Nanobody replacements at a site on steroid Delta-isomerase

A proline, the second of an adjacent pair in a loop, is the most distinctive residue of this site on steroid Delta-isomerase from Sterolibacterium. Its ring offers a nonpolar surface, and its backbone carbonyl can accept a hydrogen bond. The site also includes an alanine-rich helix bearing a methionine, and loops that present a histidine and a tryptophan.

Target sequence: MPSSEEMKAAMRSYVERLNAADLEGVLALFTDDATVEDPVGAGVHSGAEAVRAFYAMAIASGARLSIVGPQRGSTSDAAAMALDVLVAPPGAPTMKVGVIETMRFNEAGKIVEMRAYWGPEDMAPAD

Starting nanobody: QVQLQESGGGLVQPGGSLRLSCAASGTNVKNGLFGWYRQAPGKERELVASIMGDLFITYAESVEGRFTISRDNVKNTLYLQMNSLKPEDTAMYYCRDYVHESWGQGTQVTVSS

Structure prediction before any mutation:
Amino acid sequence: MPSSEEMKAAMRSYVERLNAADLEGVLALFTDDATVEDPVGAGVHSGAEAVRAFYAMAIASGARLSIVGPQRGSTSDAAAMALDVLVAPPGAPTMKVGVIETMRFNEAGKIVEMRAYWGPEDMAPAD
Amino acid sequence: QVQLQESGGGLVQPGGSLRLSCAASGTNVKNGLFGWYRQAPGKERELVASIMGDLFITYAESVEGRFTISRDNVKNTLYLQMNSLKPEDTAMYYCRDYVHESWGQGTQVTVSS
Repeated sequence: MPSSEEMKAAMRSYVERLNAADLEGVLALFTDDATVEDPVGAGVHSGAEAVRAFYAMAIASGARLSIVGPQRGSTSDAAAMALDVLVAPPGAPTMKVGVIETMRFNEAGKIVEMRAYWGPEDMAPAD
Repeated sequence: QVQLQESGGGLVQPGGSLRLSCAASGTNVKNGLFGWYRQAPGKERELVASIMGDLFITYAESVEGRFTISRDNVKNTLYLQMNSLKPEDTAMYYCRDYVHESWGQGTQVTVSS
């Protein structure tokens, strides 16, 4: 079982690898049957193929992630962080989204579930 | 191999409406990042609208409120609904799949009296 600090370190790696457009490196953090829901309520990306498609899309959007405020682990298998995400597809204005993400981990420290919390009011043009 | 085919262009009077379609194969419109672009004679190709997933929709300022991007996941087709058309909207319209860096061949929209 990963420690609280190990879960936080995995979340930092996720951010770094996404910012480096390292698709294979991002996917290596996940189990093959992991789920991603972003935002919560917009449908679940389940399994390796769907999760790959989701992160390929995020990378193509020019996403830039910044951890803003505390990361929180737990006494169990889940952790959370707050992010600002800049989204700038080529030719489009940059948008900024305020997000809280949670992740659940297996005993090997791989991500089995990612959920991102944000609504329409959390998205605005970036300055 | 990704293939994108636009249709639905034509001649329309100012104030009229058209709906463009972009039929996709080799890519999924549900889980991708797509856009509509246009190119008027003598001008550079410019973004008109983009869609990523269900919630990230962006419009060029010149078309906001008049154009709507959407998709049909069953038909695997991207749409651009164009209302209140102006002569300035006259252009060749293209769809783009950003993930696969692919373009369609375009469909002409002409807005003329």

Residues are numbered sequentially along each chain, not by an antibody scheme, and the proline is target Pro90. All structures and binding effects here are computed, not measured, and may be mistaken. Each trial is made from, and compared with, the best design so far.

1. Asn31→Met + Ser50→Arg is predicted to destabilize the complex strongly. Beforehand, Asn31 in CDR1 only grazes target His45, Ala53 and Met57, and Ser50 in CDR2 grazes target Ala92. The variant cannot be placed reliably on the target. Its longer side chains may lack room, but the faint original contacts do not explain the loss. The starting design is kept.

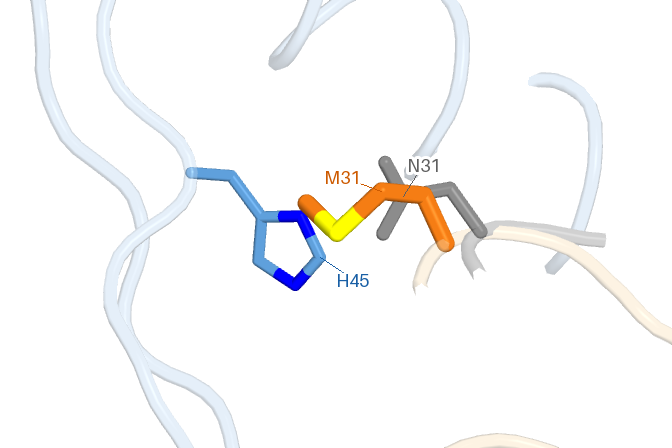
Asn31→Met beside target His45, with the old side chain gray, the new one orange and the target blue. These views use one predicted model apiece and draw its polar contacts as dashes; the text counts only contacts that most of the models share.

2. Gly32→Ala + Gly53→Leu leaves predicted stability about the same. Position 32 in CDR1 brushes target Met57 with or without a methyl group. In CDR2, Leu53 rests against that methionine, which the glycine scarcely reaches. The added nonpolar contact brings no evident benefit, and neither replacement is retained.

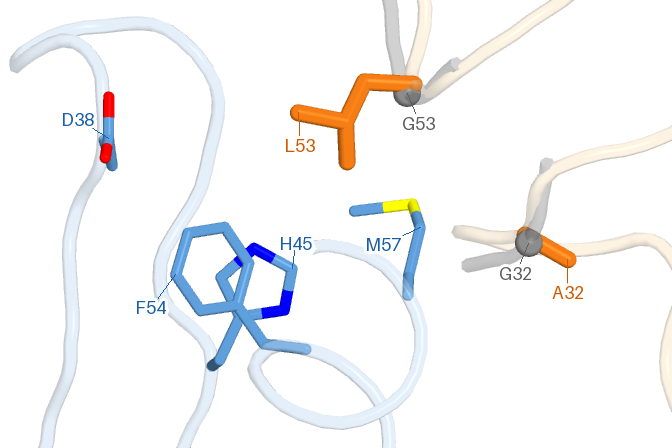
Gly32→Ala + Gly53→Leu with target Asp38, His45, Phe54 and Met57.

3. With Leu33→Ile + Tyr98→Trp, a large destabilization is predicted. Leu33 in CDR1 spans target Ala60, Ser61 and Pro89, while Tyr98 in CDR3 lies against target Pro89 and Pro90 and hydrogen-bonds to the latter's backbone. No trustworthy arrangement emerges for the variant. Earlier branching or a wider ring could upset the fit between helix and loop. Both replacements are dropped.

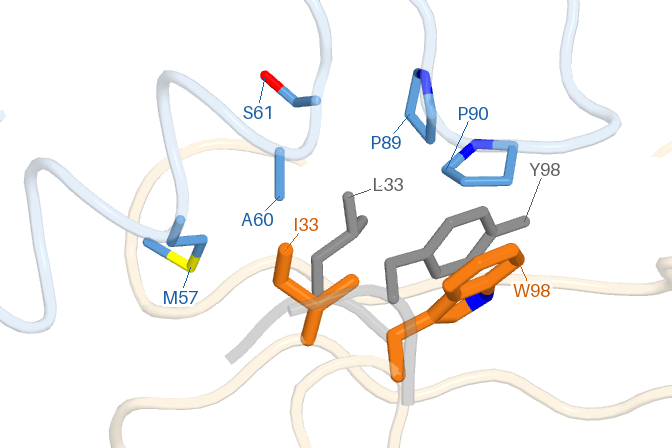
Leu33→Ile + Tyr98→Trp near target Met57, Ala60, Ser61, Pro89 and Pro90.

4. Leu33→Trp + Tyr98→Val is also predicted to destabilize the complex severely. The binder gains bulk where Leu33 meets target Ala60 and Ser61, and loses the ring that covers the target's proline pair. Crowding and lost packing are both plausible, though the variant's placement is too uncertain to tell. The starting design stands.

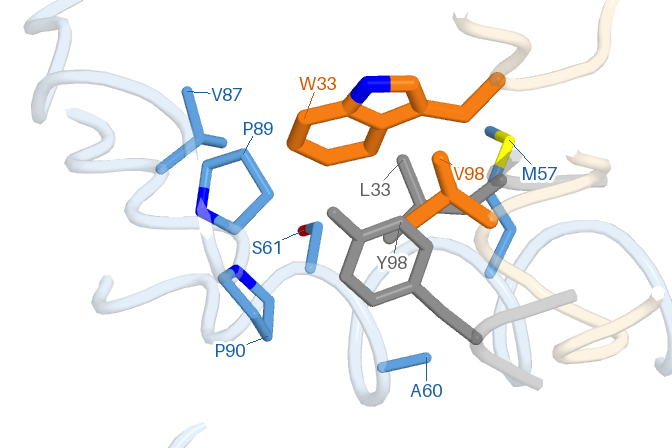
Leu33→Trp + Tyr98→Val among target Ala60, Ser61, Val87, Pro89 and Pro90.

5. For Met52→Trp + Tyr98→Glu, the prediction is a sharply destabilized complex. Flexible Met52 in CDR2 originally fits against target Met57 and Ser61, where a rigid indole may be awkward. Glutamate at binder position 98 would put a charge beside nonpolar proline rings. Without a dependable model of the variant, either remains a possible cause, and the pair is discarded.

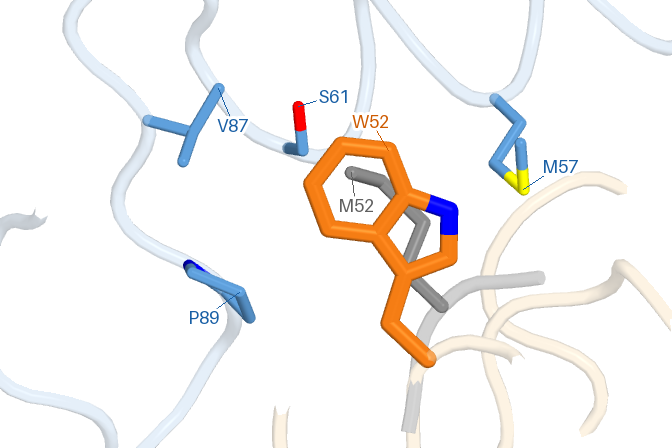
Met52→Trp with target Met57, Ser61, Val87 and Pro89.

6. Asn31→Ala + Thr58→Ser is predicted to stabilize the complex. Binder Ala31 settles against target Ala53 and Phe54, suggesting that a methyl suits this helix face. Ser58 in CDR2 hydrogen-bonds to the backbone of target Gly91, whereas threonine only skims target Ala92. Binder Leu33 and Leu47 shift onto target Pro90, and binder Ser50 takes over from Tyr37 in bonding to its backbone. The two contributions cannot be separated, and both replacements enter the best design so far.

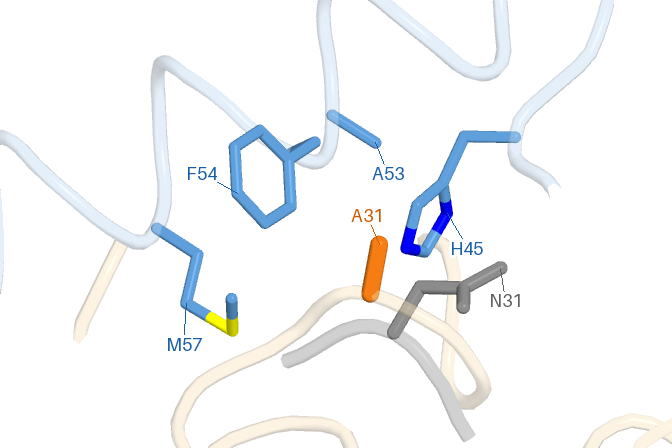
Asn31→Ala facing target His45, Ala53, Phe54 and Met57.

7. Ser58→Ile + Val99→Ile greatly destabilizes the complex in the prediction. Isoleucine lacks the hydroxyl that binder Ser58 offers to target Gly91. In CDR3, Val99 sits against target Ala56 and Ala60, where an extra carbon may not fit. The variant has no credible binding geometry to settle the cause, and it is set aside.

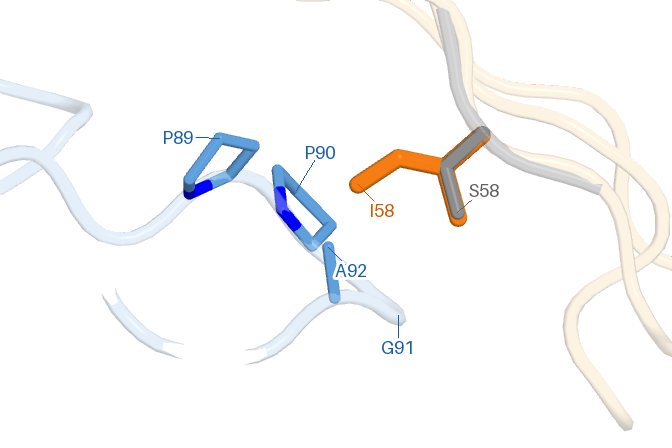
Ser58→Ile, overlaid on the earlier design's pose, beside target Pro89 to Ala92.

8. Leu33→Val + Phe56→Val is predicted to destabilize the complex heavily. Binder Leu33 reaches target Ala60, Ser61 and Pro90, and Phe56 in CDR2 covers target Pro89, Ala92, Met95 and Met123. Shortening both probably leaves nonpolar surface unfilled, although the new contacts cannot be read reliably. Neither valine is kept.

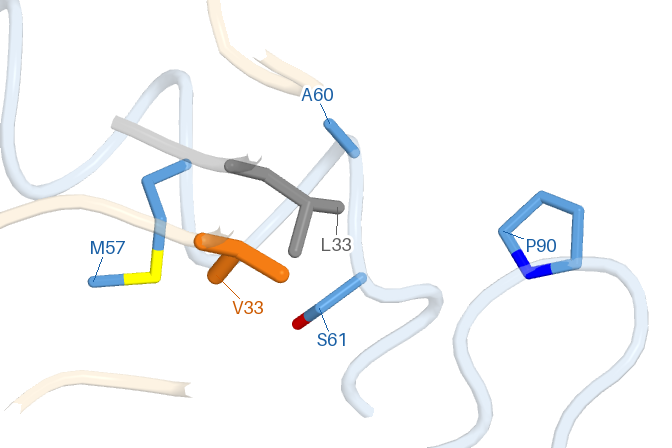
Leu33→Val with target Met57, Ala60, Ser61 and Pro90.

9. After Ala31→Asp + Leu33→Ser, the complex is predicted to be strongly destabilized. Aspartate would bring a charge to the binder's contact with target Ala53 and Phe54, and serine offers little of leucine's surface to target Ala60 and Pro90. The variant finds no convincing orientation, perhaps because burying these polar groups is costly. It is not carried forward.

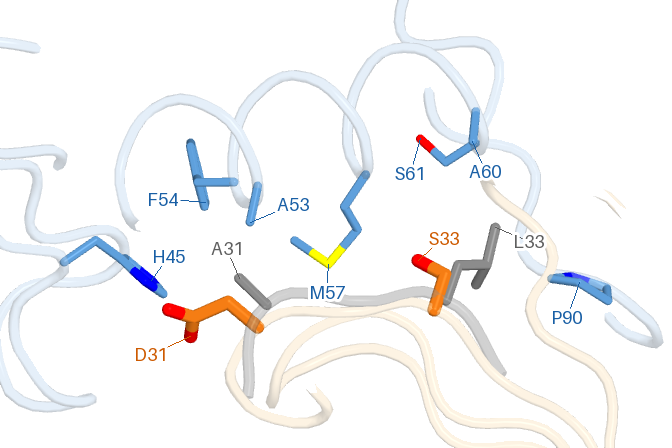
Ala31→Asp + Leu33→Ser, laid onto the earlier pose, with target Ala53, Phe54, Ala60 and Pro90.

10. Leu55→Ile + Ser58→Phe is predicted to be roughly neutral. Ile55 in CDR2 keeps leucine's contact with target Trp118 and adds target Pro39. Binder Phe58 gives up the backbone hydrogen bond and lies on target Gly91 and Ala92, so packing may be able to substitute for that bond. The best design so far is unchanged.

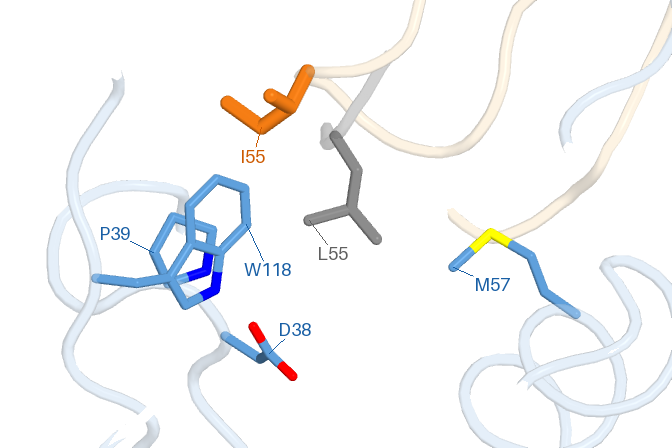
Leu55→Ile near target Asp38, Pro39, Met57 and Trp118.

11. Leu33→Tyr + Tyr98→Phe brings a large predicted destabilization, and the pair is rejected. Binder position 98 keeps a ring of the kind that meets target Pro90, losing only a hydroxyl. Position 33 must fit a whole phenol among target Ala60, Ser61 and Pro90. That seems the likelier problem, but no reliable structure confirms it.

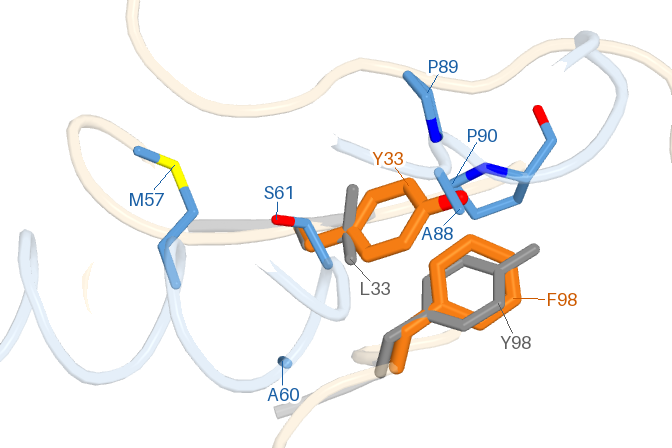
Leu33→Tyr + Tyr98→Phe, superimposed on the earlier pose, with target Ala60, Ser61, Pro89 and Pro90.

12. Ala31→Gln + Leu55→Tyr makes little difference to predicted stability. Binder Gln31 trades packing on target Ala53 and Phe54 for contact and a hydrogen bond with target His45. Binder Tyr55 extends beyond target Trp118 to Pro39 and Met123. The cost of removing water from these polar groups may offset the broader contact. Neither replacement is adopted.

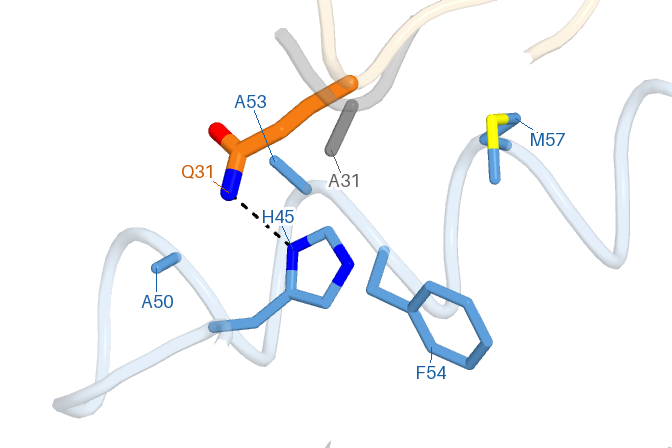
Ala31→Gln with target His45, Ala50, Ala53, Phe54 and Met57.

13. Ala31→Val + Phe56→Trp is predicted neither to stabilize nor to destabilize the complex appreciably. Binder Val31 retains target Ala53 and Phe54 and also reaches His45 and Met57. Binder Trp56 meets the same residues as phenylalanine, while binder Met52 loses target Ser61. Both positions appear to tolerate some extra bulk, but the variant is not retained.

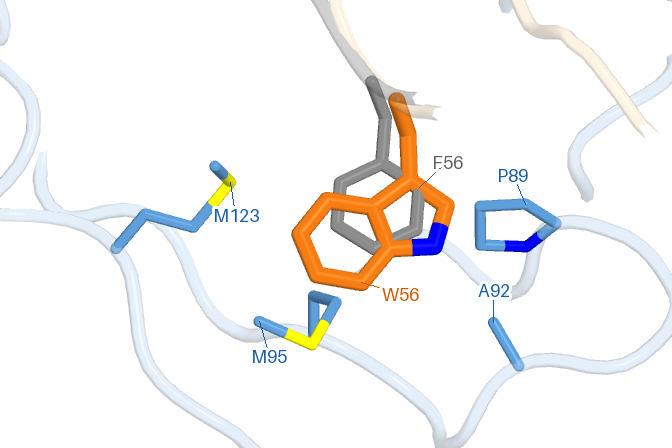
Phe56→Trp against target Pro89, Ala92, Met95 and Met123.

14. With Gly53→Tyr + Asp54→Phe, predicted stability is essentially unchanged. Where glycine only brushes target Met57, binder Tyr53 contacts target Asp38, His45, Phe54 and Met57, hydrogen-bonding to the histidine and the aspartate's backbone. Binder position 54 keeps target Ala42 and adds Pro39. The contacts do not explain the absence of a gain, and both replacements are left behind.

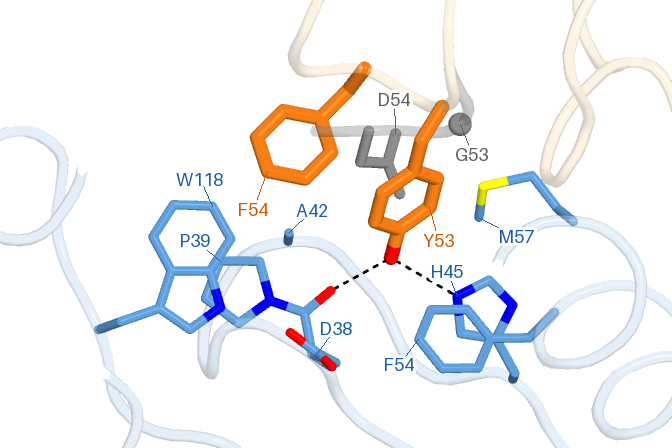
Gly53→Tyr + Asp54→Phe among target Asp38, Pro39, Ala42, His45, Phe54 and Met57.

15. Asn28→Ile + Tyr98→Phe stabilizes the complex, according to the prediction. Ile28 in CDR1 extends asparagine's contact with target Ala53 along the helix to Glu49. Binder Phe98 stays on target Pro90, and binder Val99 gains target Met57. Neither replacement can be credited alone, but the tyrosine hydroxyl looks dispensable here, which points further to Tyr33 in trial 11. Both are carried forward.

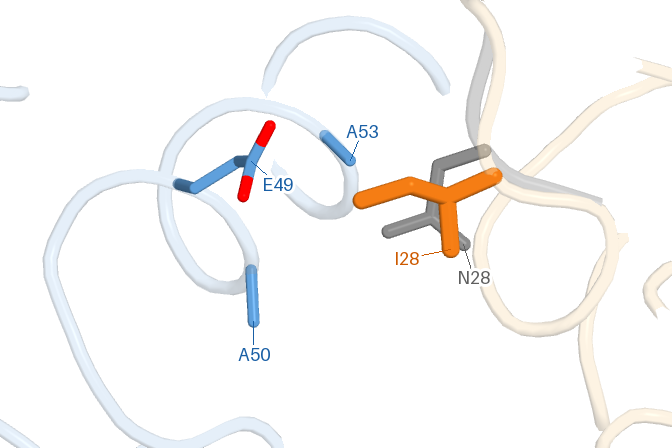
Asn28→Ile alongside target Glu49, Ala50 and Ala53.

16. Ser58→Asn + Phe98→Ile is predicted to destabilize the complex markedly. The binder exchanges the serine bonded to target Gly91 for an amide, and its ring on target Pro90 for a branched chain. Aromatic faces pack well on proline, so the missing ring is a plausible cause, though the variant cannot be positioned with confidence. The trial 15 design stays.

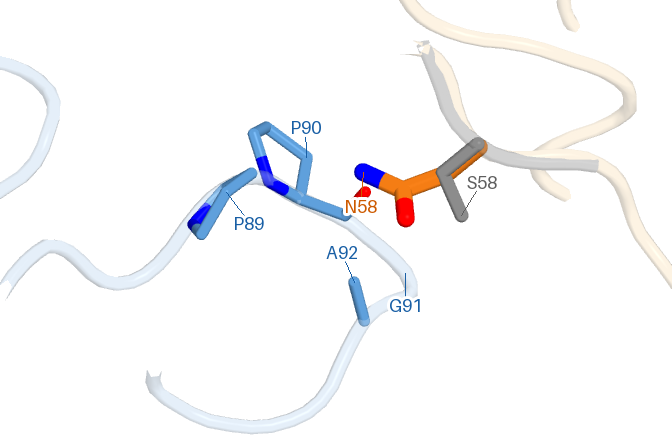
Ser58→Asn, overlaid on the earlier pose, beside target Pro89 to Ala92.

17. For Gly53→Glu + Ser58→Val, the prediction is a stabilized complex. Binder Glu53 lays its side chain on target Met57, which glycine hardly reaches, and hydrogen-bonds to target His45. Binder Val58 swaps serine's hydrogen bond for packing on target Gly91 and Ala92. In CDR1, Thr27 now bonds to target Glu49 and Val29 meets target Ala53, while Ile28 loses both of those partners. Either replacement could supply the gain, and the pair joins the best design so far.

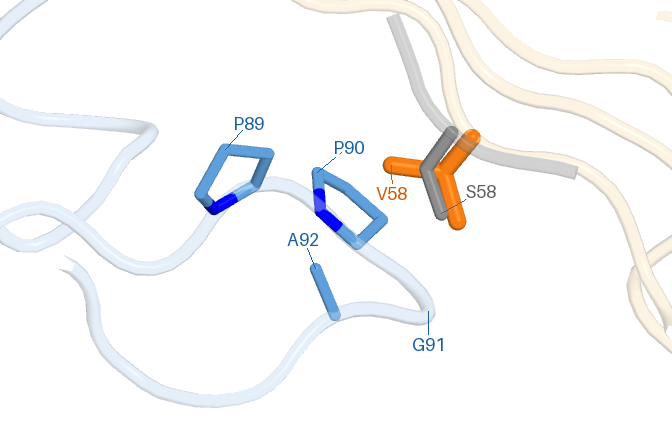
Ser58→Val with target Pro89, Pro90, Gly91 and Ala92.

18. Glu53→Asn + Phe56→Leu is predicted to destabilize the complex strongly. Binder Asn53 loses target His45 and Met57 and merely grazes Trp118. Binder Leu56 holds target Trp118 and Met123 but loses Pro89. The nanobody shifts, gaining contacts on the proline loop while CDR1 loses hydrogen bonds to target Glu49 and Ala42. Glutamate's reach, the aromatic ring or both may help set the orientation. Neither replacement is kept.

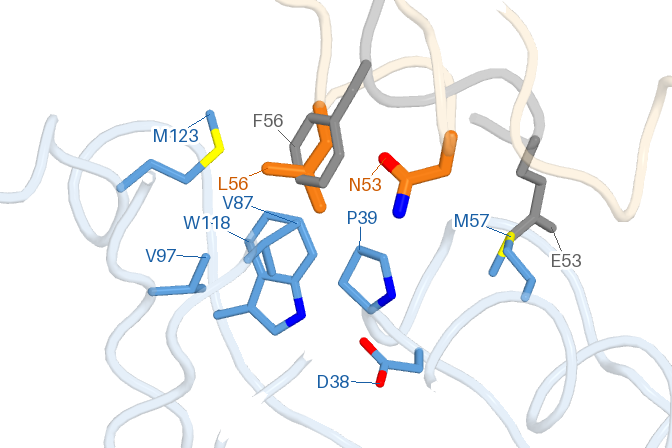
Glu53→Asn + Phe56→Leu near target Pro39, Met57, Val97, Trp118 and Met123.

The overall best is the trial 17 design, predicted to form a far more stable complex than the starting nanobody. Its net changes are Asn28→Ile + Asn31→Ala + Gly53→Glu + Thr58→Val + Tyr98→Phe.

Final nanobody: QVQLQESGGGLVQPGGSLRLSCAASGTIVKAGLFGWYRQAPGKERELVASIMEDLFIVYAESVEGRFTISRDNVKNTLYLQMNSLKPEDTAMYYCRDFVHESWGQGTQVTVSS

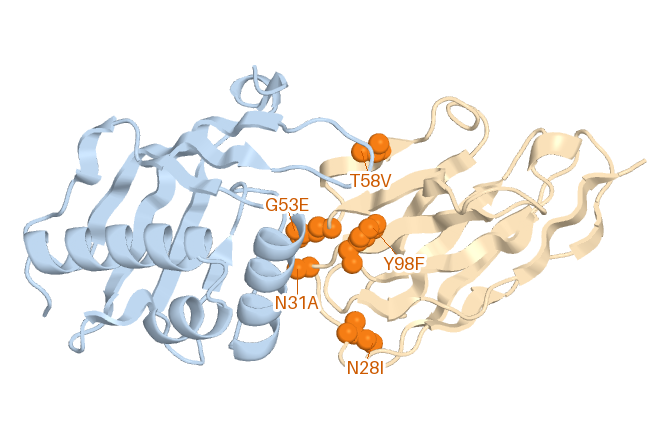
The whole final complex, with the target pale blue, the binder pale orange and side chains that differ from the start as orange spheres.

The predictions favor a binder that surrounds target Pro90 while covering the helix from Ala53 to Ser61. At the loop, this means binder Leu33 bridging to the helix, phenylalanine or tyrosine at 98, framework Leu47 against the proline, and Ser50 bonding to its backbone. Binder position 58 can either hydrogen-bond to this loop with serine or pack on it with valine.

Along the helix, the favored binder has a small, uncharged residue at 31, with valine and glutamine tolerated, and nonpolar Met52 and Val99 around target Met57. An aromatic residue at binder position 56 covers the patch near target Met123. Polar contacts complete the interface, with binder Glu53 bonding to target His45, binder Thr27 to target Glu49, and binder Lys30 to the backbone of target Ala42.

Because the replacements come in pairs, preferences at single positions are inferences. With that caution, the predictions argue against replacing binder Leu33, removing the rings at 56 or 98, or putting charge against the nonpolar patches. They show no clear reward for simply adding bulk at binder positions 53 to 55, even when it makes new contacts.